Mutating a two-helix minibinder against a LysR family transcriptional regulator

The starting design was a 67-residue minibinder whose two helices lay across a LysR family transcriptional regulator from Gammaproteobacteria, possibly just one domain of that protein. All structures and effects on binding described here were computed predictions, with nothing measured.

Target sequence: MLEQQSTLALLQSFEIAARHMSFTLAAKELNLTQGAMSHRIRQLEALLGFRVFIRMTRKLVLTVEGERLLLTLSPSLRAINAEVEDIRSQSLCCDQLILATVLDCM

Starting binder: SSDRKKAQAIVDRRYEIAGEQMMAIMAAYRANGEKDYAGYKRAMARISKRYDAVEELLDEVEEAEEQ

Modelled complex:
């Protein structure tokens, strides 16, 4: 099956991989195989024109470019996710209150 | 079998050597005050081509073993 990922989705995969420093653990978070995770990172590197990781048999190391990218990427993704959750929380607060009341009656 | 495991070990060694070469290029770039990015990028790209081919092969083997 051909898998296509947006640049943002690939950047997000990179951030997750960098948090774990393990493709196996990052893949588990995304419900992917280790090979699929590795493929996503290679796709990102092709789009970027530089490597972000050095992969060794038992070790994953960030490149100079990877470290620099992550310094901006990690807080930016965190800020985006926080804003989305804040907006959801406003709408979900009303729905969640109703749902919680129903579950309490059960 | 034994022959497959020996071939895998050779591929793993080439992969580790390529990774060590890339780490050395990165360390040299940092030690030189990160002044010649074009040279660093060219050196990394040269190693990366060999690395990508080996990396793809290892991913295919690992994925097959997970099944």
């Amino acid at each position: 099956m051909l898998e296509q990922q947006s640049t943002l989705a690939l950047l997000q995969s990179f951030e997750i991989a960098a948090r774990h420093m393990s493709f196996t653990l990052a893949a588990k978070e995304l419900n992917l195989t280790q090979g699929a995770m590795s493929h996503r990172i290679r796709q990102l590197e092709a789009l970027l024109g530089f490597r972000v990781f050095i992969r060794m048999t038992r070790k994953l190391v960030l490149t100079v470019e990877g470290e620099r990218l992550l310094l901006t990427l990690s807080p930016s993704l965190r800020a985006i996710n926080a804003e989305v959750e804040d907006i959801r929380s406003q709408s979900l607060c009303c729905d969640q209150l109703i749902l919680a009341t129903v579950l309490d009656c059960m | 079998s034994s022959d497959r495991k020996k071939a895998q070990a050779i591929v793993d060694r080439r992969y580790e050597i390529a990774g060590e070469q890339m780490m050395a290029i990165m360390a040299a770039y940092r030690a030189n005050g990160e002044k010649d990015y074009a040279g660093y990028k060219r050196a990394m790209a040269r190693i990366s081509k060999r690395y990508d081919a080996v990396e793809e092969l290892l991913d295919e083997v690992e994925e097959a073993e997970e099944q």

On the binder's first helix, Met22, Met23 and Met26 gathered around the target's Ile54, while Tyr15 and Glu16 met the target's Arg55 to Thr57 stretch, and Tyr29 and Arg30 covered its Val64. On the second helix, Tyr37 and Tyr40 hydrogen-bonded to the target's Glu65. Further along, Asp52, Glu55 and Asp59 faced a basic patch formed by the target's Arg42, Arg51 and Arg55.

Every mutation below was in the binder. Each variant was built on and compared with the parent sequence, meaning the best design up to that point.

1. The first variant had lysine in place of Arg30, which lay against the target's Val64 and formed a salt bridge with its Glu67. Predicted binding was about the same, so the parent sequence stayed. Lysine kept both interactions, suggesting that either long, positively charged side chain could serve here.

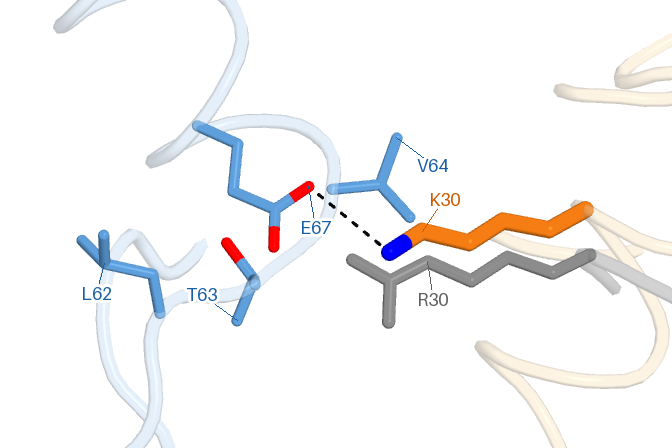
Lysine in place of Arg30 near the target's Val64 and Glu67, with the old side chain in gray, the new one in orange and target residues in blue. Here and below, any dashes link polar atoms that lie close in one sampled model; only those that persist from model to model count as bonds in the text.

2. Next came leucine in place of Tyr15, whose side chain rested on the target's Arg55, Met56 and Thr57 and hydrogen-bonded to Arg55, including its backbone. This variant was predicted to bind better and became the parent sequence. Leucine only grazed Arg55, but the binder's Asp12 now reached the target's Thr57 and its Glu62 paired with the target's Arg55. A hydrogen bond from the binder's Ser48 to the target's Arg51 was lost. Removing the bulky ring may have let neighboring residues settle more favorably.

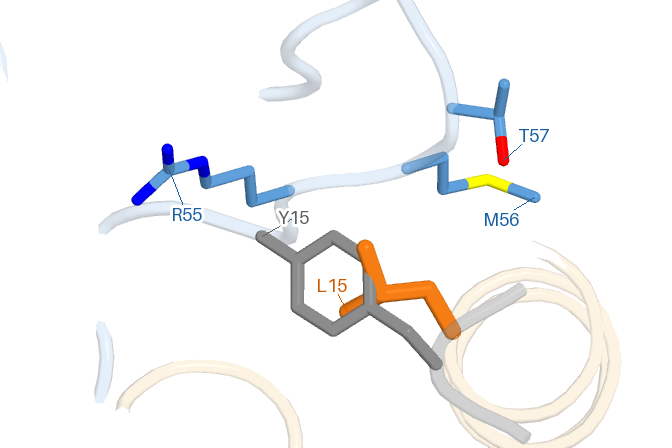
Leucine in place of Tyr15, beside the target's Arg55, Met56 and Thr57.

3. Leucine went in place of Glu62, removing the acid that had just paired with the target's Arg55. The prediction showed little change, and the mutation was not kept. Leucine found no lasting partner on the target. The salt bridge was apparently dispensable, perhaps because the binder's Glu55 and Asp59 already engaged that arginine.

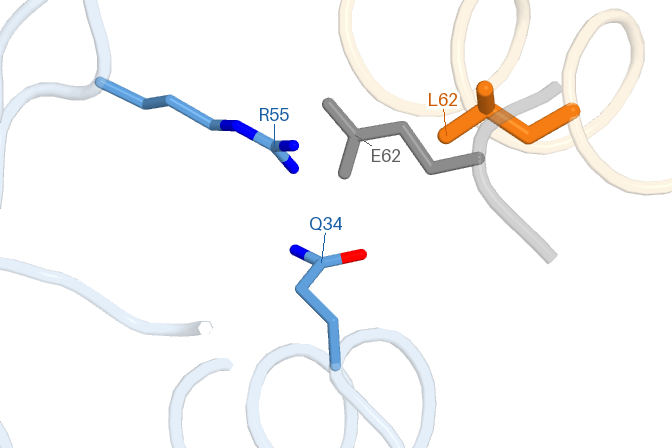
Leucine in place of Glu62, with the target's Gln34 and Arg55.

4. This variant had alanine in place of Tyr40, which leaned on the target's Glu65 and hydrogen-bonded to it. It was predicted to bind far worse and was dropped. The binder could no longer be placed on the target with confidence, so there were no reliable new contacts to read. Alanine offers neither a broad ring nor a hydroxyl, and that loss probably weakened an anchor at this end of the interface.

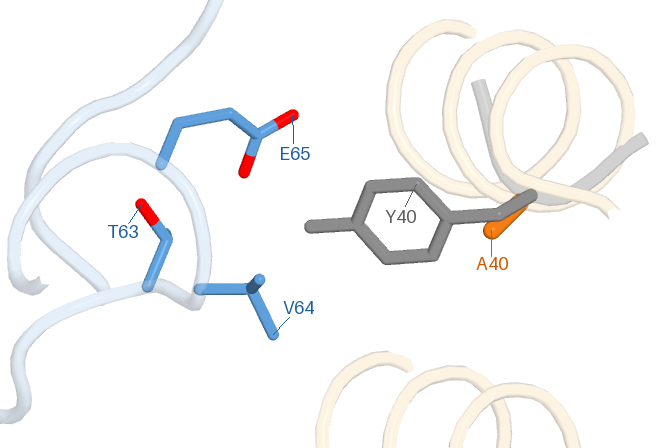
Alanine in place of Tyr40 near the target's Val64 and Glu65, with the variant laid onto the earlier design's pose.

5. Three mutations came together: aspartate in place of Glu16, aspartate in place of Glu55 and isoleucine in place of Val61. Glu16 had hydrogen-bonded to the target's Thr57, Glu55 had formed salt bridges with the target's Arg51 and Arg55, and the binder's Val61 had no regular contact. The combination was predicted to bind better, and all three entered the parent sequence. Asp16 kept the bonds to Thr57 and also touched the target's Met56. Asp55 paired with the target's Arg42 and Arg55, while Ile61 stayed out of the interface. The shorter acids may have fitted the surface more closely, but no single mutation could be credited.

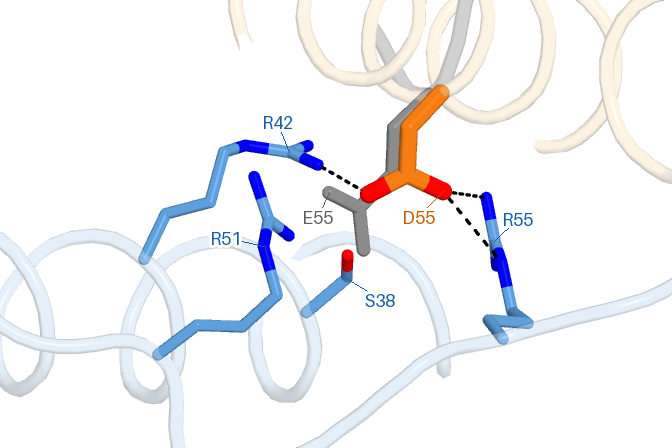
Aspartate in place of Glu55, among the target's Ser38, Arg42, Arg51 and Arg55.

6. Arginine in place of Asp59 reversed the charge of a residue that hydrogen-bonded to the target's Ser38 and formed salt bridges with its Arg42 and Arg55. The variant was predicted to bind about as well as the parent sequence, which was retained. Those bonds disappeared, and the new arginine lay against Arg42, positive beside positive. The contacts did not explain why this was tolerated.

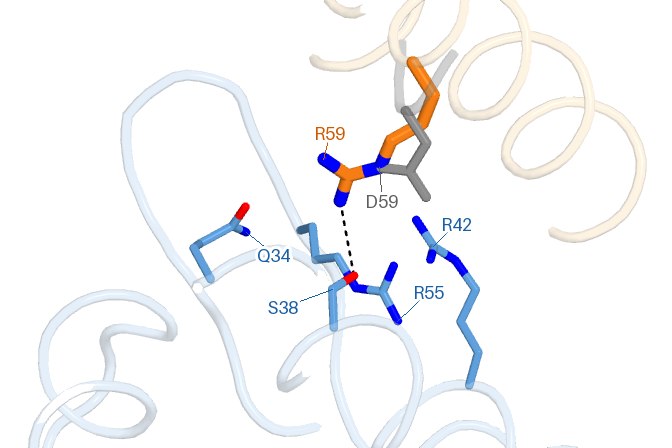
Arginine in place of Asp59 near the target's Ser38, Arg42 and Arg55, with the old binder laid onto the new pose.

7. Glutamine was tried in place of Glu56, which rested against the target's Arg42. Predicted binding hardly moved, and glutamate stayed. Glutamine made only faint contact with that arginine. Since the original residue had formed no salt bridge, its charge probably contributed little.

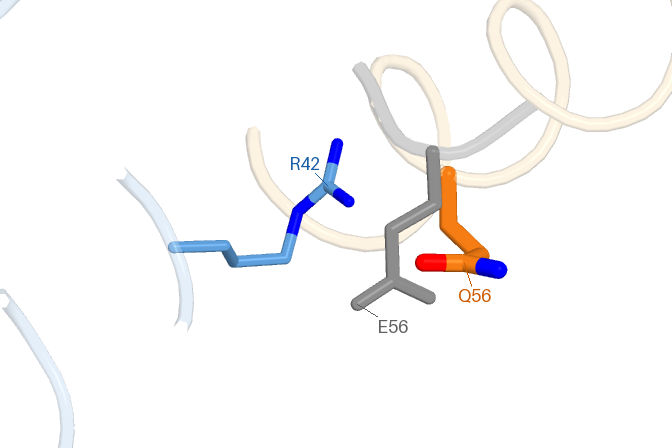
Glutamine in place of Glu56, next to the target's Arg42.

8. Tryptophan went in place of Met26, which nestled against the target's Ile54, Thr63 and Val64. The result was predicted to bind much worse and was discarded. Tryptophan touched the target's Val61 and Val64 but lost Ile54 and Thr63. A flexible methionine can follow an uneven hydrophobic surface, and the large, rigid ring probably could not fit the same space.

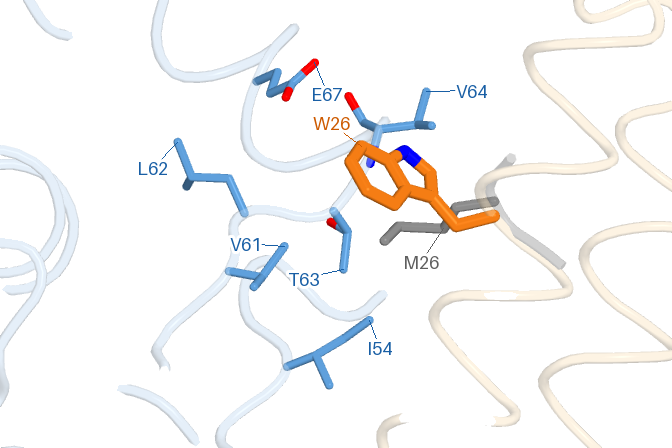
Tryptophan in place of Met26, with the target's Ile54, Val61, Thr63 and Val64.

9. This variant combined leucine in place of Tyr29, alanine in place of Glu56 and methionine in place of Glu66. The old residues had, respectively, covered the target's Val64, rested on its Arg42 and skimmed its Thr33 to Gly35 stretch. Together they were predicted to bind worse, and none was kept. Leu29 still met Val64, Ala56 scarcely reached Arg42, and Met66 settled on Thr33. The binder's Asp55 also lost its backbone hydrogen bond to the target's Arg55. The smaller side chains at 29 and 56 may have covered less surface, though the cause was not isolated.

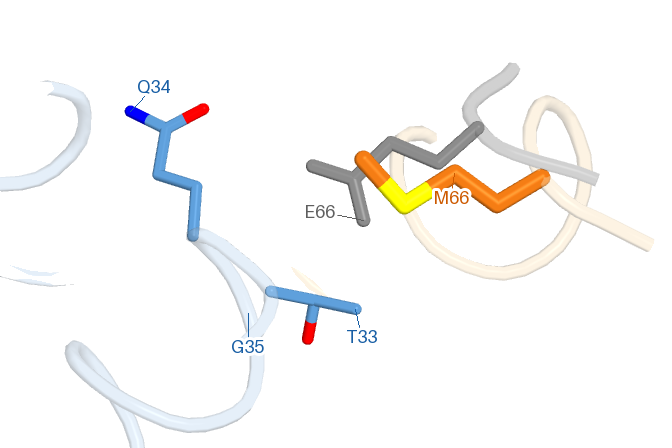
Methionine in place of Glu66, beside the target's Thr33, Gln34 and Gly35.

10. Asparagine in place of Asp12 was joined by alanine in place of both Tyr40 and Glu66. Asp12 had touched the target's Thr57, Tyr40 had bonded to its Glu65, and Glu66 had lain at the fringe near its Thr33. The variant was predicted to bind worse, leaving the parent sequence unchanged. Asn12 only brushed Thr57, and neither alanine held a contact. Given variant 4, losing Tyr40 was the likeliest cause, although the drop was smaller in this background.

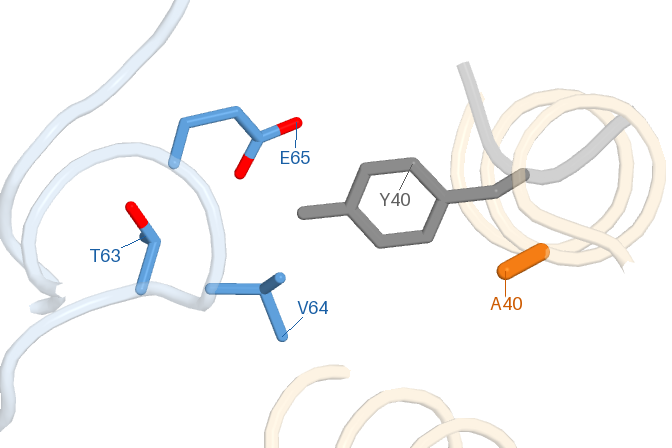
Alanine in place of Tyr40, facing the target's Thr63, Val64 and Glu65.

11. Aspartate was put in place of Glu63, which in the current parent sequence sat against the target's Gly35. There was no real difference in predicted binding, so it was not adopted. Aspartate kept that contact and added hydrogen bonds to the target's Thr33 and the backbone of Gly35. Such bonds near a helix end may gain little, because water competes for the same groups.

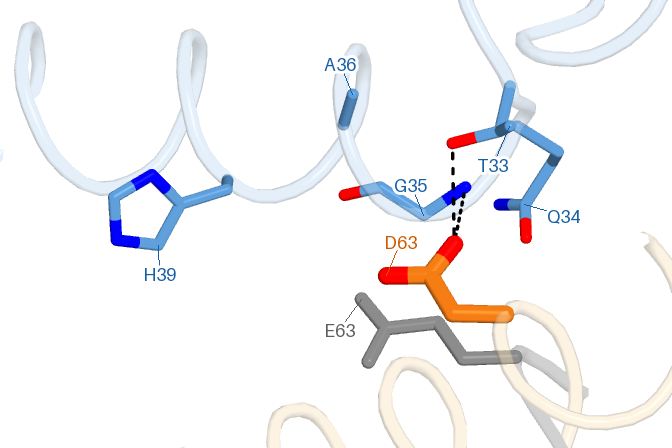
Aspartate in place of Glu63, near the target's Thr33, Gly35 and His39.

12. Here tryptophan went in place of Leu15, leucine in place of Lys41 and glutamate in place of Asp52. On the target, Leu15 had touched Met56, Lys41 had hydrogen-bonded to the backbone of Gly49, and Asp52 had paired with Arg51. This set was predicted to bind worse and was set aside. Trp15 lay on the target's Arg55 and Met56 and bonded to the Arg55 backbone, much as the original tyrosine had. Leu41 met the target's Glu65 instead of Gly49, and Glu52 lost the salt bridge. Several contacts along the binder's first helix shifted too. Renewed bulk at 15 would fit with variant 2, but the lost polar interactions could equally have been responsible.

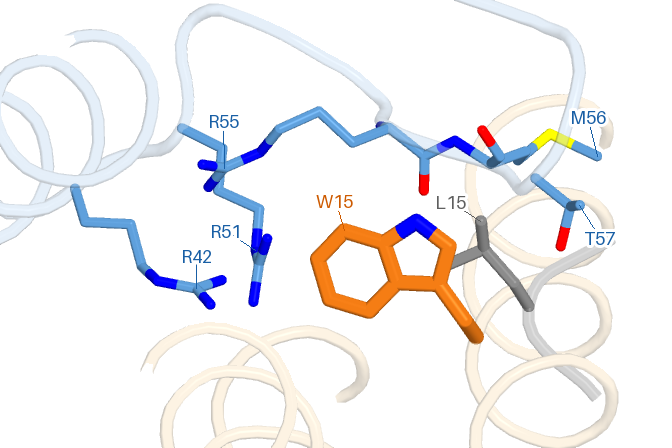
Tryptophan in place of Leu15, with the target's Arg55, Met56 and Thr57.

13. Aspartate in place of Glu20 shortened a side chain that lay against the target's Met56. Binding was predicted to be essentially unchanged, and the parent sequence stood. Aspartate hardly reached the methionine, which suggested that this contact was a minor one.

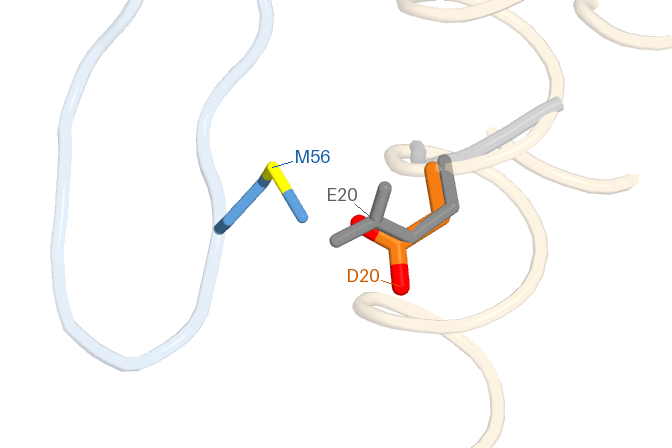
Aspartate in place of Glu20, beside the target's Met56.

14. Leucine in place of Glu62 returned, now in the parent sequence from variant 5, where the glutamate hydrogen-bonded to the target's Gln34 and paired with its Arg55. This time it was predicted to bind better, and it was carried forward. Leucine made only glancing contact with both, so the contacts did not account for the gain. Leucine favors helices and removed one charge from a very acidic stretch, either of which might have helped. The contrast with variant 3 suggested that the benefit depended on the mutations adopted in between.

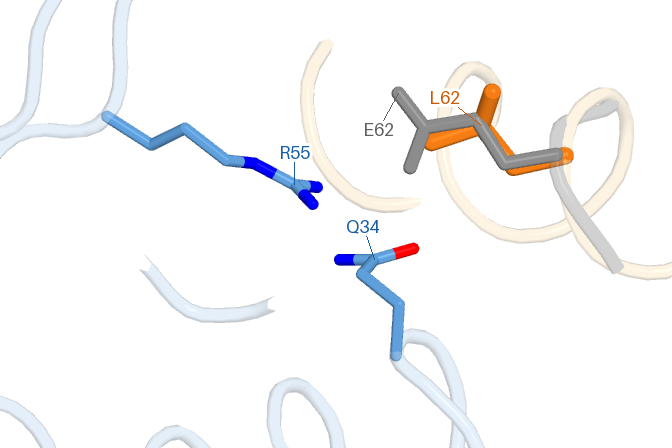
Leucine in place of Glu62 in the later background, near the target's Gln34 and Arg55.

15. The next variant had glutamate in place of Tyr51, proline in place of Glu63 and aspartate in place of Glu66. Tyr51 had lain across the target's Arg51 and Ile54 and bonded to the backbone of its Arg55. Glu63 had by now been bonding to the target's His39, while Glu66 remained peripheral. The predicted binding was worse, and all three were dropped. None of the new residues kept a stable contact, and the binder's Asp52 and Asp55 lost their salt bridges to the target's Arg51 and Arg55, respectively. The tyrosine ring may have supported that whole patch, although proline could also have disturbed the helix.

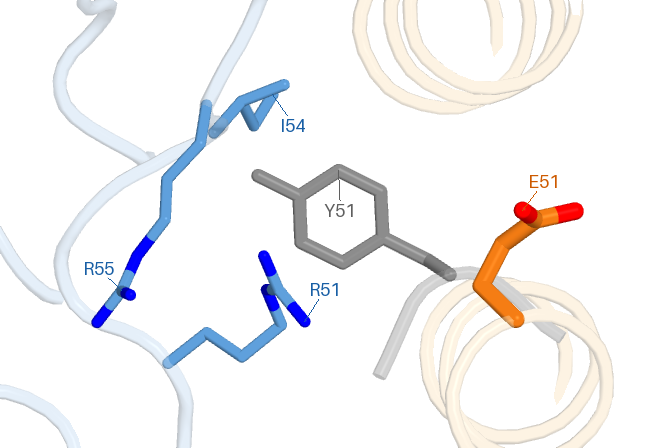
Glutamate in place of Tyr51, with the target's Arg51, Ile54 and Arg55.

16. Aspartate went in place of the binder's Leu62, which only skimmed the target's Gln34 and Arg55. The variant was predicted to bind worse, so leucine stayed. Aspartate made similarly faint contact and formed no salt bridge, and the binder's Glu63 lost its bond to the target's His39. In this background leucine had now outdone both acids, perhaps by supporting the helix without adding to its crowded negative charge.

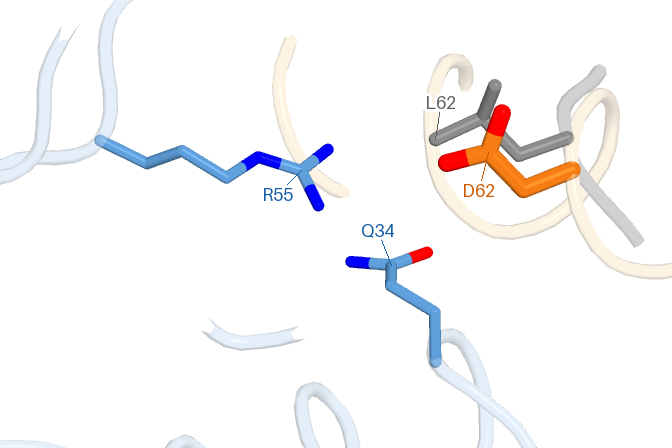
Aspartate in place of Leu62, near the target's Gln34 and Arg55.

17. Tyrosine in place of Met26 came with isoleucine in place of Lys41 and glutamine in place of Asp52. As before, the old residues had engaged the target's Ile54, Thr63 and Val64, its Gly49 backbone, and its Arg51, respectively. This variant was predicted to bind far worse and was not kept. Tyr26 touched Thr63 and Val64 and bonded to the target's Glu67, but lost Ile54. Ile41 gave up the backbone bond, and Gln52 made a hydrogen bond to Arg51 instead of a salt bridge. The resemblance to variant 8 pointed to the ring at 26, though the other mutations may have contributed.

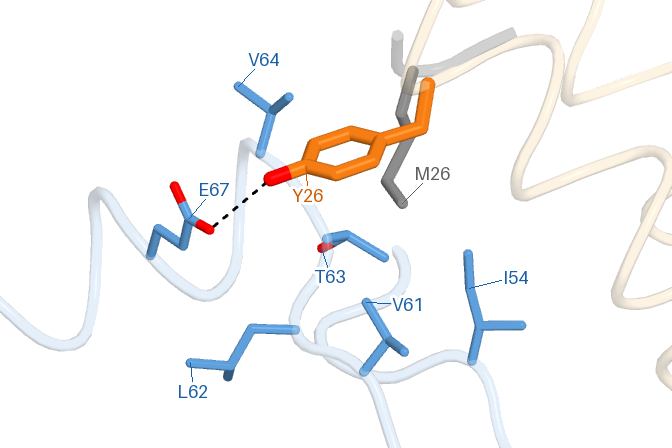
Tyrosine in place of Met26, with the target's Ile54, Thr63, Val64 and Glu67.

18. Arginine in place of Glu20 was combined with methionine in place of Leu58 and leucine in place of Glu66. Glu20 had rested on the target's Met56, while Leu58 had just grazed its Arg55 and Glu66 its Thr33 to Gly35 stretch. The trio was predicted to bind worse and was left behind. Arg20 and Met58 made only marginal contacts, and Leu66 had no consistent partner. The binder's Met23 also lost the target's Lys59, and its Glu63 lost the target's His39. Repulsion between Arg20 and that lysine was plausible but was not tested separately.

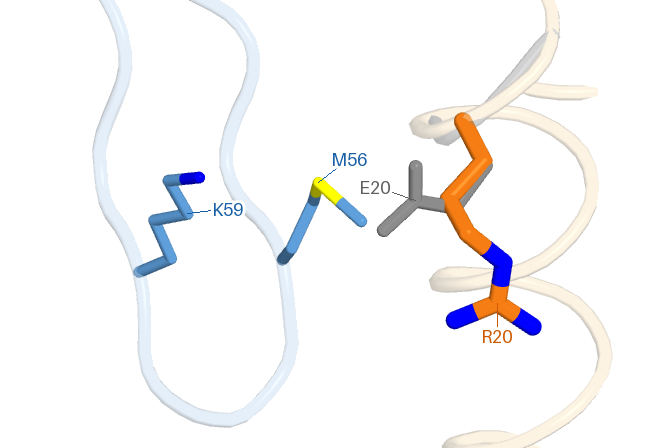
Arginine in place of Glu20, near the target's Met56 and Lys59.

The best design overall was variant 14, which carried leucine in place of Tyr15 and Glu62, aspartate in place of Glu16 and Glu55, and isoleucine in place of Val61. It was predicted to bind far better than the starting design, with a confidently modelled interface.

Final binder: SSDRKKAQAIVDRRLDIAGEQMMAIMAAYRANGEKDYAGYKRAMARISKRYDAVDELLDEILEAEEQ

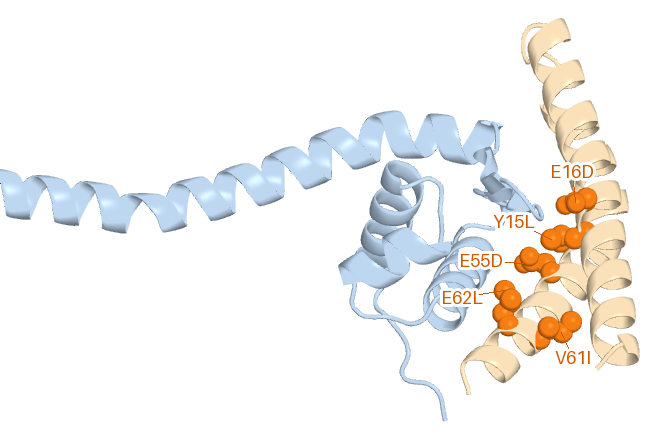
The whole final complex, with the target in pale blue, the binder in pale orange and the side chains that differ from the start as orange spheres.

For this target, the predictions favored a flexible hydrophobic side chain at binder position 26, with methionine fitted against the target's Ile54, Thr63 and Val64, and tyrosine at 40 against the target's Glu65. Those were the clearest requirements. Evidence from combined mutations also supported Tyr51 across the target's Arg51 and Ile54, Lys41 at the target's Gly49 backbone, and short acids at 16, 52 and 55 facing the target's Thr57 and its arginine patch. Leucine was preferred at 15 and, in the later background, at 62. The binder's Met22, Met23 and Tyr37 stayed in the interface but were never tested, while positions 20, 30, 56, 59 and 63 each tolerated a single substitution.

The predictions argued against aromatic rings at 15 or 26, trimming Tyr40 to alanine, and putting an acid back at 62. Extra hydrogen bonds and salt bridges at the edges did not reliably improve predicted binding, which seemed to depend more on the fit of the hydrophobic and aromatic anchors.